# Changes to an antibody Fv against an anti-sigma factor

The target is an anti-sigma factor from Verrucomicrobiae bacterium.

Target sequence: MNNEFEILSAFLESFEPEVSGRSAEPVSDADRDKIERFARGELGADERAAVAPMLAANENAMRVLLRALGKGA

Starting template, numbered sequentially along each chain: VH: QVQLQESGPGLVKPSETLSLTCTVSGGSSNLNSYVWGWIRQPPGKGLEWIGSILFSELAKYNPSLKSRVTISVDTSKNQFSLKMNSMTAADTAVYYCARSEVPVVYSGSRRRYLLTDYWGQGTLVTVSS VL: QSALTQPPSVSGAPGQRVAISCTGSSANIGGGHGVHWYQQLPRTAPKLLIYGNSYRPSGVPDRFSGSQSGTSASLVITGLQPEDEADYFCQSADSSRPSHVFGTGTKVTVL

All structures and outcomes here are computed predictions, and none is a measurement.

## Heavy-chain Tyr34Leu + Leu54Tyr + Lys60Val + Arg110Lys

Heavy-chain Tyr34 grazes target Ile7, Leu54 rests on target Phe11, and Arg110 forms a salt bridge with target Glu18. Heavy-chain Lys60 lies against target Phe11 and Phe15 and hydrogen-bonds to the target backbone at Phe11 and Leu12.

The predicted effect on binding, judged against the template, is a reduction. No reliable pose emerges. Valine cannot make lysine's side-chain hydrogen bonds, but any of the four changes could be responsible.

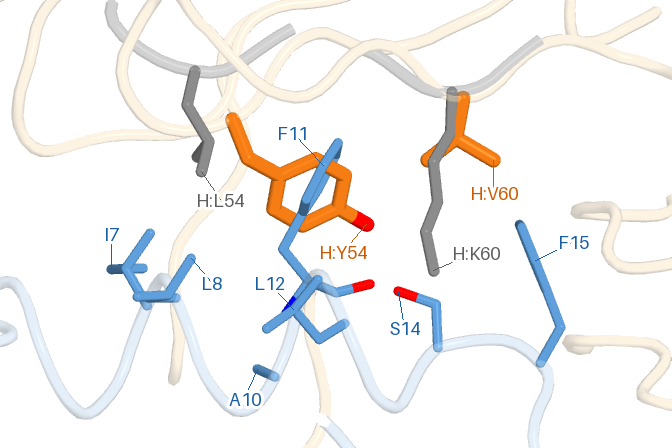
Heavy-chain Lys60Val + Leu54Tyr are overlaid on the template pose near target Phe11, Leu12 and Phe15, with old side chains gray, new ones orange and target residues blue. Only one of the repeated predictions is pictured each time, with dashes for its possible hydrogen bonds; the text counts only contacts that most of the models share.

## Heavy-chain Glu57Arg + light-chain His33Phe + Ser95Arg

Heavy-chain Glu57 has no stable target contact. Light-chain His33 sits against target Phe15, and Ser95 against target Pro17.

Predicted affinity improves, and this variant becomes the template. Light-chain Phe33 spreads across target Ser14, Phe15 and Glu16, while the new arginines make only glancing contacts. Phenylalanine may cover this partly hydrophobic patch better, and added positive charge may suit the target's glutamate-rich stretch, but the contributions cannot be separated.

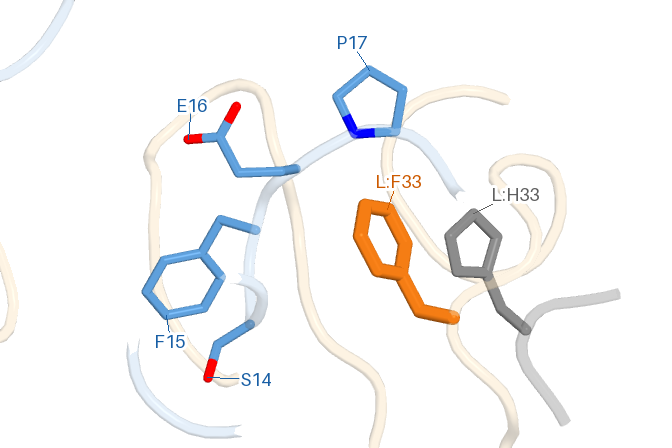
Light-chain His33Phe is shown with target Ser14, Phe15, Glu16 and Pro17.

## Heavy-chain Leu114Ile + light-chain Gly32Leu

Heavy-chain Leu114 nestles against target Ala10 and Phe11, and light-chain Gly32 brushes target Glu18.

With these changes, the Fv is expected to bind less strongly. Its placement is uncertain. Isoleucine branches closer to the backbone than leucine and may fit the target helix less well, or the new light-chain leucine may crowd its loop.

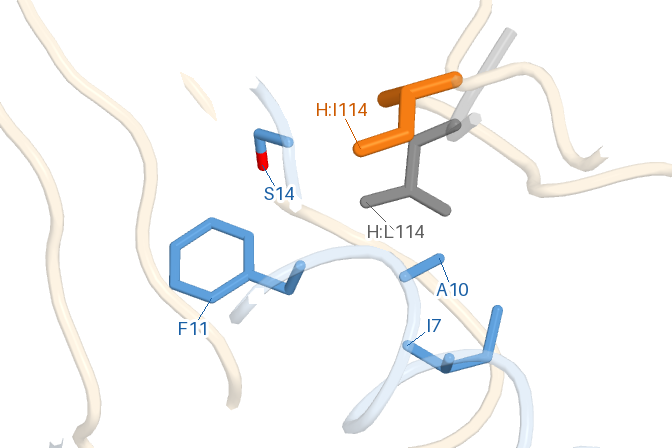
Heavy-chain Leu114Ile appears beside target Ile7, Ala10, Phe11 and Ser14.

## Heavy-chain Gly108Thr + Leu114Ile + light-chain Ser99Gly

Heavy-chain Leu114 again starts on target Ala10 and Phe11. Heavy-chain Gly108 has no lasting contact, and light-chain Ser99 skims target Phe15.

In the computational screen, this combination is predicted to weaken binding greatly, and it yields no dependable pose. Both variants containing Leu114Ile lose ground, which suggests that leucine's shape matters, although neither tests it alone.

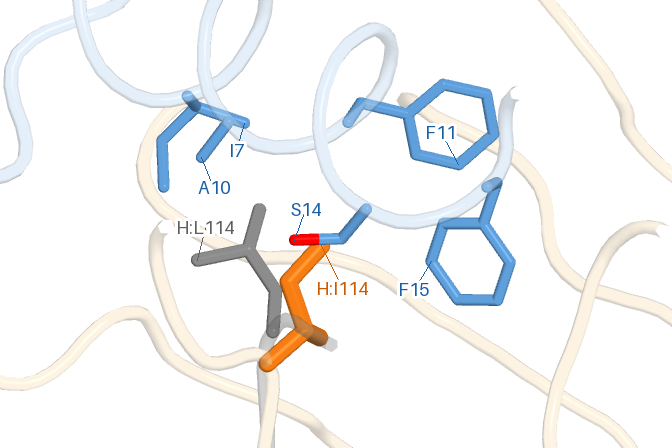
Heavy-chain Leu114Ile is drawn with target Ala10, Phe11, Ser14 and Phe15.

## Heavy-chain Tyr34Trp + Pro103Tyr + Gly108Lys + Arg111Asn

Heavy-chain Arg111 hydrogen-bonds to the backbone of target Glu13 and Glu16 and leans on target Glu18. Heavy-chain Tyr34 grazes target Ile7, while Pro103 and Gly108 have no regular target partners.

The modelled effect on binding is a reduction. Heavy-chain Asn111 loses hold of the target, Tyr103 and Lys108 find no partners, and Trp34 stays peripheral. Heavy-chain Asn30 gains a hydrogen bond to target Glu4, but Arg112 loses packing against target Glu6 and Ser9. One plausible cost is that asparagine cannot match arginine's reach.

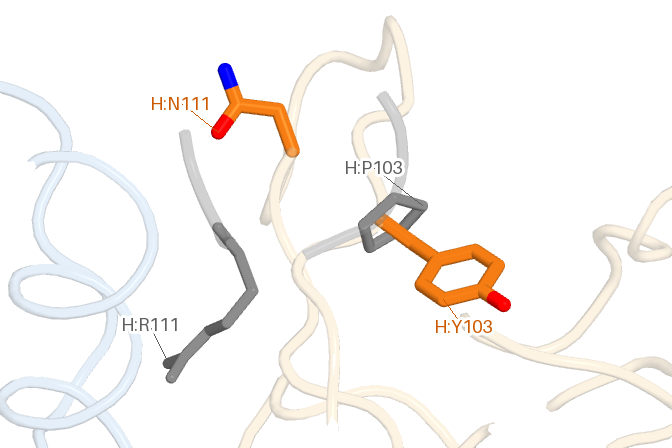
Heavy-chain Arg111Asn + Pro103Tyr are shown with the template overlaid on the new pose and no target residue near enough to draw.

## Heavy-chain Arg112Lys

Heavy-chain Arg112 runs along target Glu6, Ser9 and Ala10, forming a salt bridge with the glutamate and a hydrogen bond with the serine. It also lies near the like-charged target Arg22.

Computed affinity worsens with this single change. Lys112 keeps the salt bridge and the Ala10 contact but loses Ser9, and heavy-chain Arg110 loses its bridge to target Glu18. Charge alone appears insufficient: arginine's broad, flat end offers more packing surface and more hydrogen-bond donors.

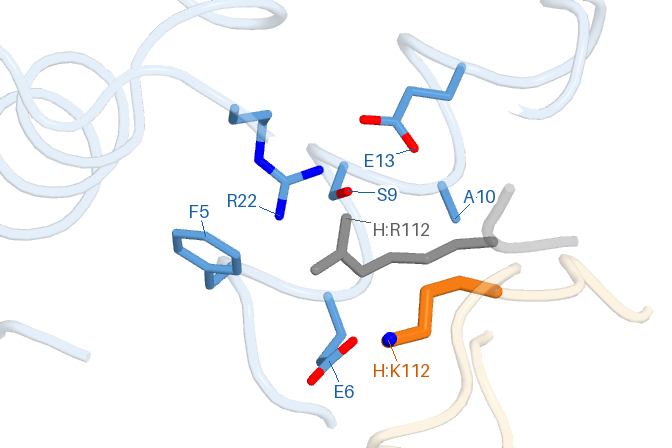
Heavy-chain Arg112Lys is shown among target Glu6, Ser9, Ala10 and Arg22.

## Heavy-chain Lys60Tyr + Arg110Val

Heavy-chain Lys60 lies on target Phe11 and bonds to the target backbone at Phe11 and Leu12. Heavy-chain Arg110 pairs with target Glu18.

If both are changed, the Fv is predicted to bind much less strongly. No trustworthy pose results. Removing two positive charges may be costly against this acidic target, and tyrosine may not fit where a flexible lysine does.

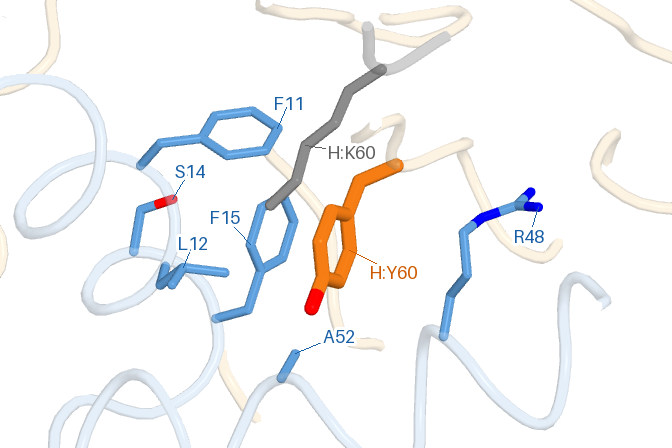
Heavy-chain Lys60Tyr appears with target Phe11, Leu12, Phe15 and Arg48.

## Heavy-chain Asn32Leu + Ser56Gly + Arg111Tyr + light-chain Ser99Tyr

Heavy-chain Asn32 contacts target Glu4, Ser56 brushes target Leu69, and Arg111 bonds to the target backbone at Glu13 and Glu16. Light-chain Ser99 just reaches target Phe15.

The screen predicts far weaker binding, and the new contacts cannot be assigned. As with Arg111Asn, losing arginine's backbone hydrogen bonds is a candidate explanation, but the accompanying changes again prevent a firm conclusion.

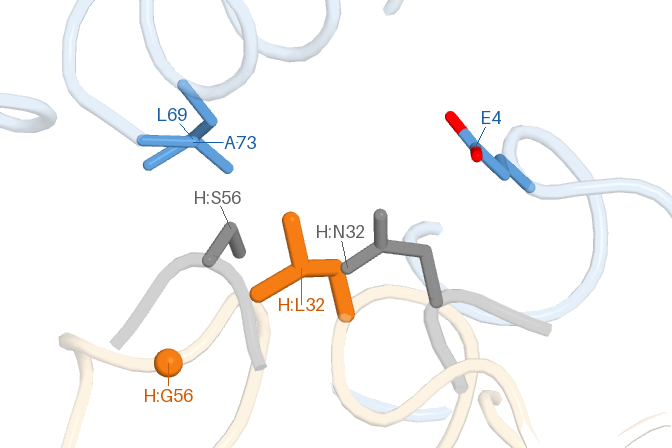
Heavy-chain Asn32Leu + Ser56Gly are overlaid on the template pose near target Glu4, Leu69 and Ala73.

## Heavy-chain Leu58Gly + light-chain Asp94Ser

Heavy-chain Leu58 sits among target Phe11, Leu12, Phe38 and Leu69. Light-chain Asp94 has only marginal contact with target Phe15.

Relative to the template, the predicted effect is a large reduction in binding, with no well-defined pose. Glycine has no side chain to fill this hydrophobic cluster, making Leu58Gly the likelier cause, though it is not isolated.

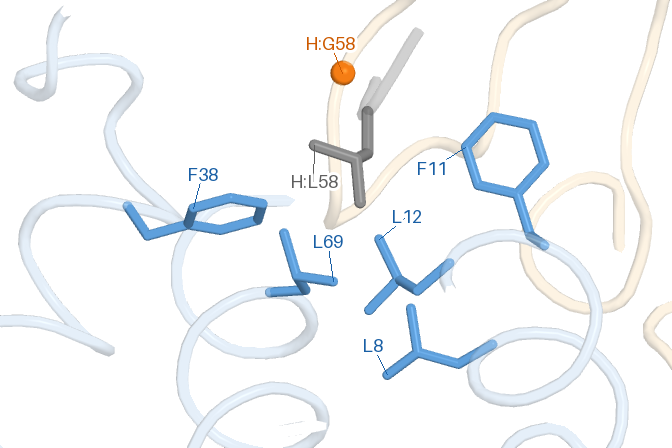
Heavy-chain Leu58Gly is overlaid on the template pose among target Phe11, Leu12, Phe38 and Leu69.

## Heavy-chain Leu58Tyr + Arg110Lys

Heavy-chain Leu58 occupies the same hydrophobic cluster, and Arg110 forms its salt bridge with target Glu18.

Predicted affinity worsens, and the pose is unresolved. Tyrosine may be too bulky or polar for the cluster. Together with the glycine variant, this suggests a preference for a medium-sized hydrophobic side chain, although Arg110Lys may contribute despite keeping its charge.

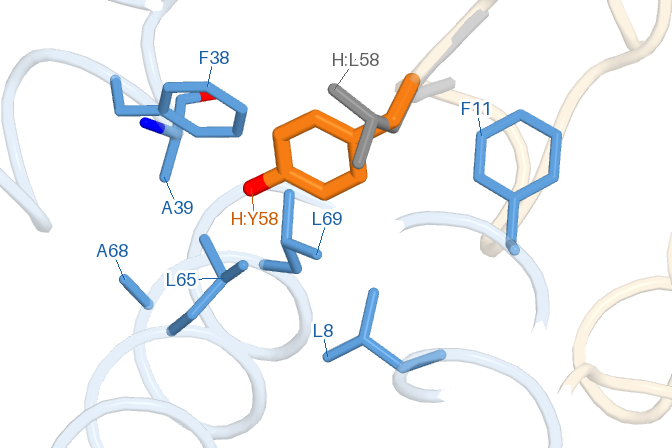
Heavy-chain Leu58Tyr is overlaid on the template pose near target Phe11, Phe38, Leu65 and Leu69.

## Heavy-chain Ser52Trp + Ala59Ile + Lys60Phe + light-chain Asp94Ile

Heavy-chain Ser52 and Ala59 lightly touch target Phe11, while Lys60 lies against it and bonds to the target backbone. Light-chain Asp94 grazes target Phe15.

Changed in this way, the Fv is expected to bind far less strongly. It cannot be placed reliably. Three bulky replacements around target Phe11 may overfill the space, and phenylalanine supplies neither lysine's charge nor its hydrogen bonds.

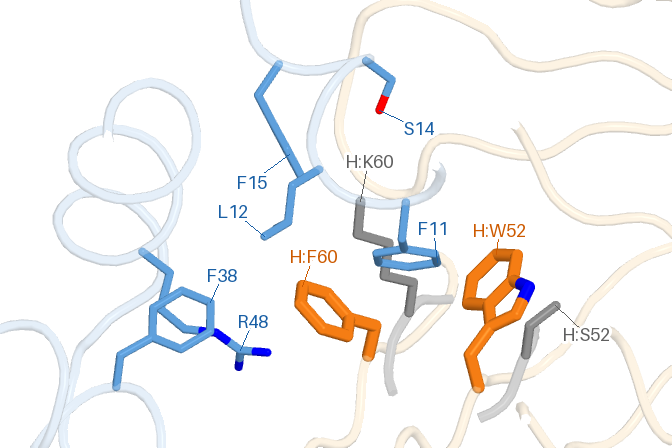
Heavy-chain Lys60Phe + Ser52Trp are drawn with target Phe11, Leu12, Phe15 and Phe38.

## Light-chain Pro98Arg

Light-chain Pro98 rests against target Phe15.

In the screen, this change is predicted to leave binding about the same, so the template is kept. Arg98 preserves the Phe15 contact and adds a salt bridge to target Glu16, while heavy-chain Arg110 loses its bridge to target Glu18. The gain and loss may roughly cancel.

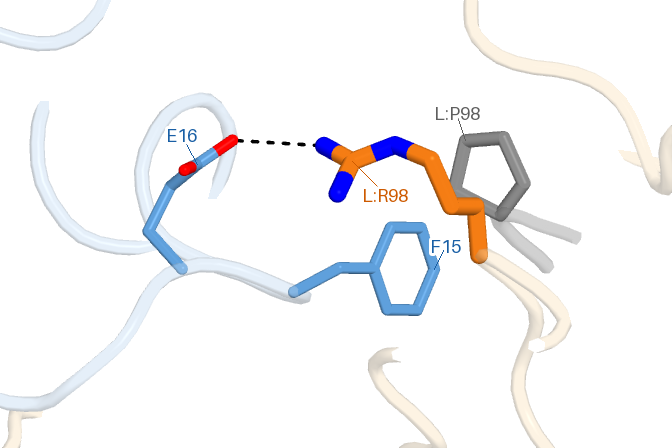
Light-chain Pro98Arg is shown beside target Phe15 and Glu16.

## Heavy-chain Val102Tyr + Ser109Arg + light-chain Gly31Val + Arg97Leu

Heavy-chain Val102 touches target Ile7, and its backbone hydrogen-bonds to target Asn2. The other three positions make no persistent target contact.

The computed effect on binding is an improvement, and all four changes enter the template. Heavy-chain Tyr102 covers target Glu6, Ile7 and Ala10, and light-chain Val31 reaches target Pro17. Heavy-chain Arg109 and light-chain Leu97 remain unengaged. Heavy-chain Leu54 and Phe55 also gain packing against target Leu8, while Asn32 loses packing on target Glu4. Broader coverage of the helix plausibly helps, but no single change can take the credit.

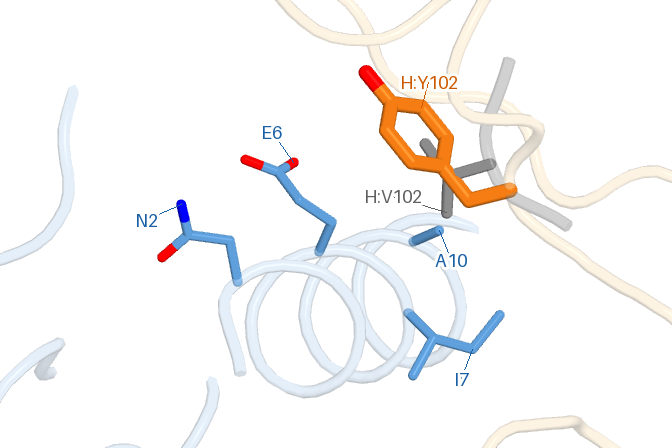
Heavy-chain Val102Tyr appears with target Asn2, Glu6, Ile7 and Ala10.

## Heavy-chain Asp117Gln + light-chain Pro98Arg

In the current template, neither heavy-chain Asp117 nor light-chain Pro98 contacts the target consistently.

Modelled affinity improves, and both changes are carried forward. Arg98 again lies on target Phe15 and bridges to target Glu16, this time with no loss elsewhere. Gln117 makes no stable contact but removes a negative charge. Either that charge change or the different template could explain why this outcome differs from Pro98Arg alone.

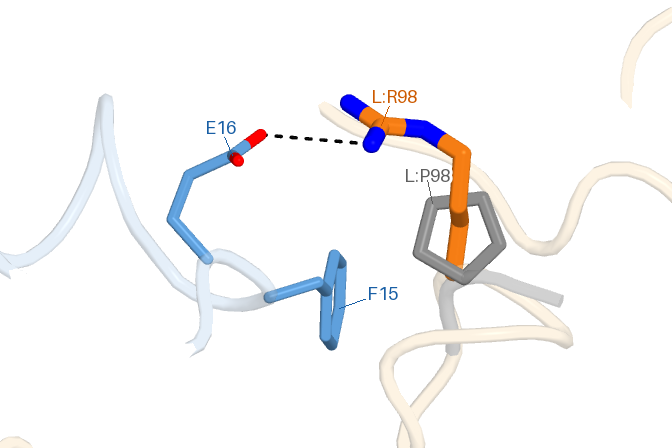
Light-chain Pro98Arg is shown near target Phe15 and Glu16, with the earlier template overlaid on the new pose.

## Heavy-chain Val35Ile + Leu54Phe + Arg110Asp + light-chain Val31Ile

Heavy-chain Val35 touches target Phe11, and Leu54 touches target Ile7, Leu8 and Phe11. Heavy-chain Arg110 now hydrogen-bonds to target Ser9 and bridges to target Glu13. Light-chain Val31 meets target Pro17.

With these changes, the Fv is predicted to bind less strongly. The enlarged hydrophobic residues keep their partners, but Asp110 disengages, the pose shifts, and light-chain Arg98 comes off target Phe15. Charge reversal near the target's glutamates is a likely cost, although extra bulk may also matter.

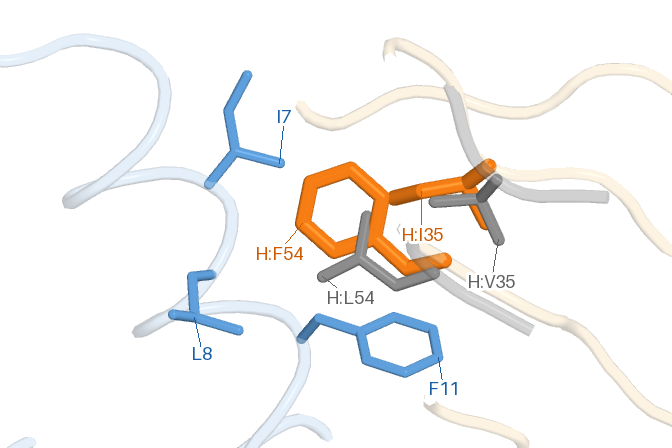
Heavy-chain Leu54Phe + Val35Ile are drawn with target Ile7, Leu8 and Phe11.

## Light-chain Ala93Gly

Light-chain Ala93 sits against target Phe15.

The screen predicts stronger binding, and this variant becomes the template. Gly93 only skims target Ser14. In the heavy chain, Val35 gains contact with target Ile7, Arg112 bridges to target Glu6, and Lys60 trades its hydrogen bonds to the target backbone for packing against target Phe15. Light-chain Val31 leaves target Pro17. Glycine's own contacts do not explain the gain; removing a methyl group may let the surrounding interface settle better.

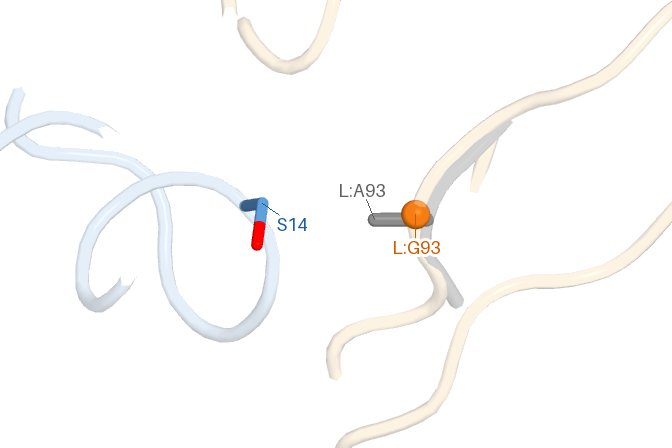
Light-chain Ala93Gly is shown near target Ser14, with the earlier template overlaid on the new pose.

## Light-chain His100Ser

Light-chain His100 hydrogen-bonds to target Ser14 and presses against both it and target Phe15.

The predicted effect on binding is a large reduction. Ser100 still touches Phe15 but loses Ser14, as does light-chain Phe33. Serine is probably too short to span the gap that histidine fills. Heavy-chain Lys60 leaves target Phe15 and recovers its bonds to the target backbone, which evidently do not compensate.

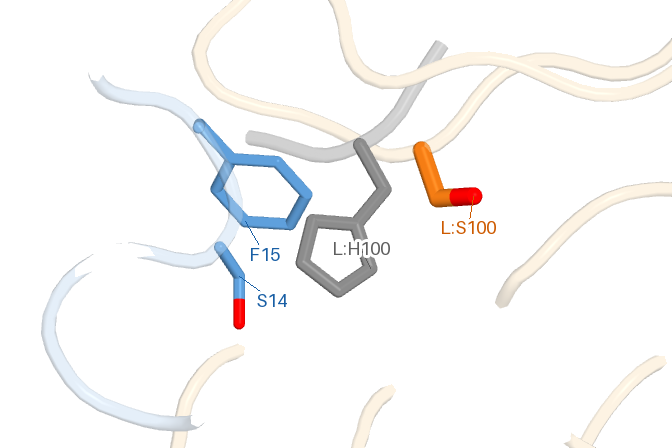
Light-chain His100Ser appears beside target Ser14 and Phe15.

## Heavy-chain Phe55Tyr

Heavy-chain Phe55 is surrounded by target Glu4, Leu8, Leu66, Leu69 and Lys71.

Computed affinity worsens sharply. Tyr55 keeps most of the packing and adds a hydrogen bond to the backbone of target Glu4, and further contacts appear elsewhere, so the contacts do not explain the result. Burying a hydroxyl in this leucine-rich pocket may cost more than the new bond returns.

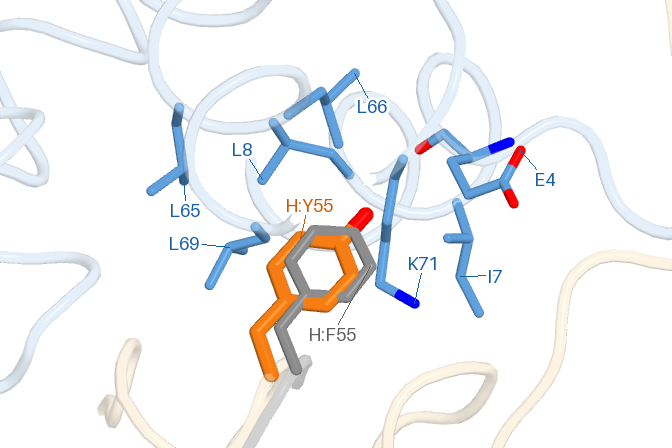
Heavy-chain Phe55Tyr is shown among target Glu4, Leu8, Leu66, Leu69 and Lys71.

## The resulting design

The best design overall is the template produced by light-chain Ala93Gly, and it is predicted to bind far better than the start. It carries heavy-chain Glu57Arg + Val102Tyr + Ser109Arg + Asp117Gln and light-chain Gly31Val + His33Phe + Ala93Gly + Ser95Arg + Arg97Leu + Pro98Arg. Its interface is modelled with confidence.

Final sequence: VH: QVQLQESGPGLVKPSETLSLTCTVSGGSSNLNSYVWGWIRQPPGKGLEWIGSILFSRLAKYNPSLKSRVTISVDTSKNQFSLKMNSMTAADTAVYYCARSEYPVVYSGRRRRYLLTQYWGQGTLVTVSS VL: QSALTQPPSVSGAPGQRVAISCTGSSANIGVGFGVHWYQQLPRTAPKLLIYGNSYRPSGVPDRFSGSQSGTSASLVITGLQPEDEADYFCQSGDRSLRSHVFGTGTKVTVL

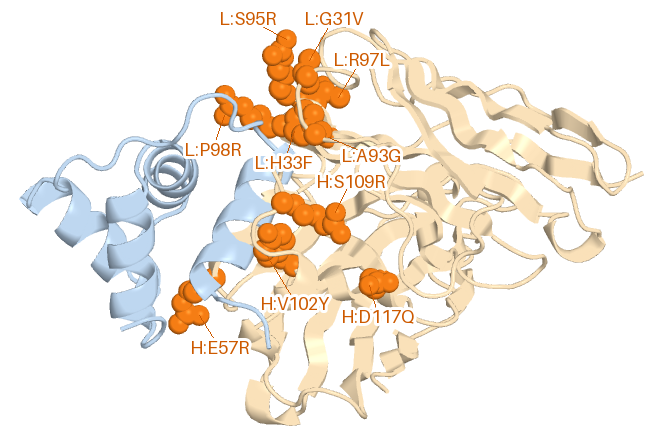
The whole final complex shows the target in pale blue, the binder in pale orange and side chains that differ from the start as orange spheres.

## What this target wants from a binder

The predictions favor closely fitted hydrophobic cover for the target helix carrying Ile7, Leu8, Ala10, Phe11 and Phe15. Heavy-chain Val35, Leu54 and Leu114 provide aliphatic packing, and heavy-chain Trp49 and Tyr102 and light-chain Phe33 provide aromatic surfaces. Heavy-chain Phe55 extends this patch to target Leu66 and Leu69, and heavy-chain Arg57 and Leu58 extend it to target Phe38. Single changes support phenylalanine over tyrosine at heavy-chain 55, glycine over alanine at light-chain 93, and histidine at light-chain 100 to reach target Ser14.

Around this core, the predictions favor long, positively charged side chains. Heavy-chain Arg112, which outperforms lysine, pairs with target Glu6 and Glu13, and light-chain Arg98 pairs with target Glu16. Heavy-chain Arg111 bonds to the target backbone, and heavy-chain Lys60 lies across target Phe11 and Phe15, though both are tested only in combined changes.

Those combined variants also argue, less directly, against removing these charges, placing an acid at heavy-chain 110, reshaping heavy-chain Leu58 or Leu114, or crowding target Phe11 with larger side chains.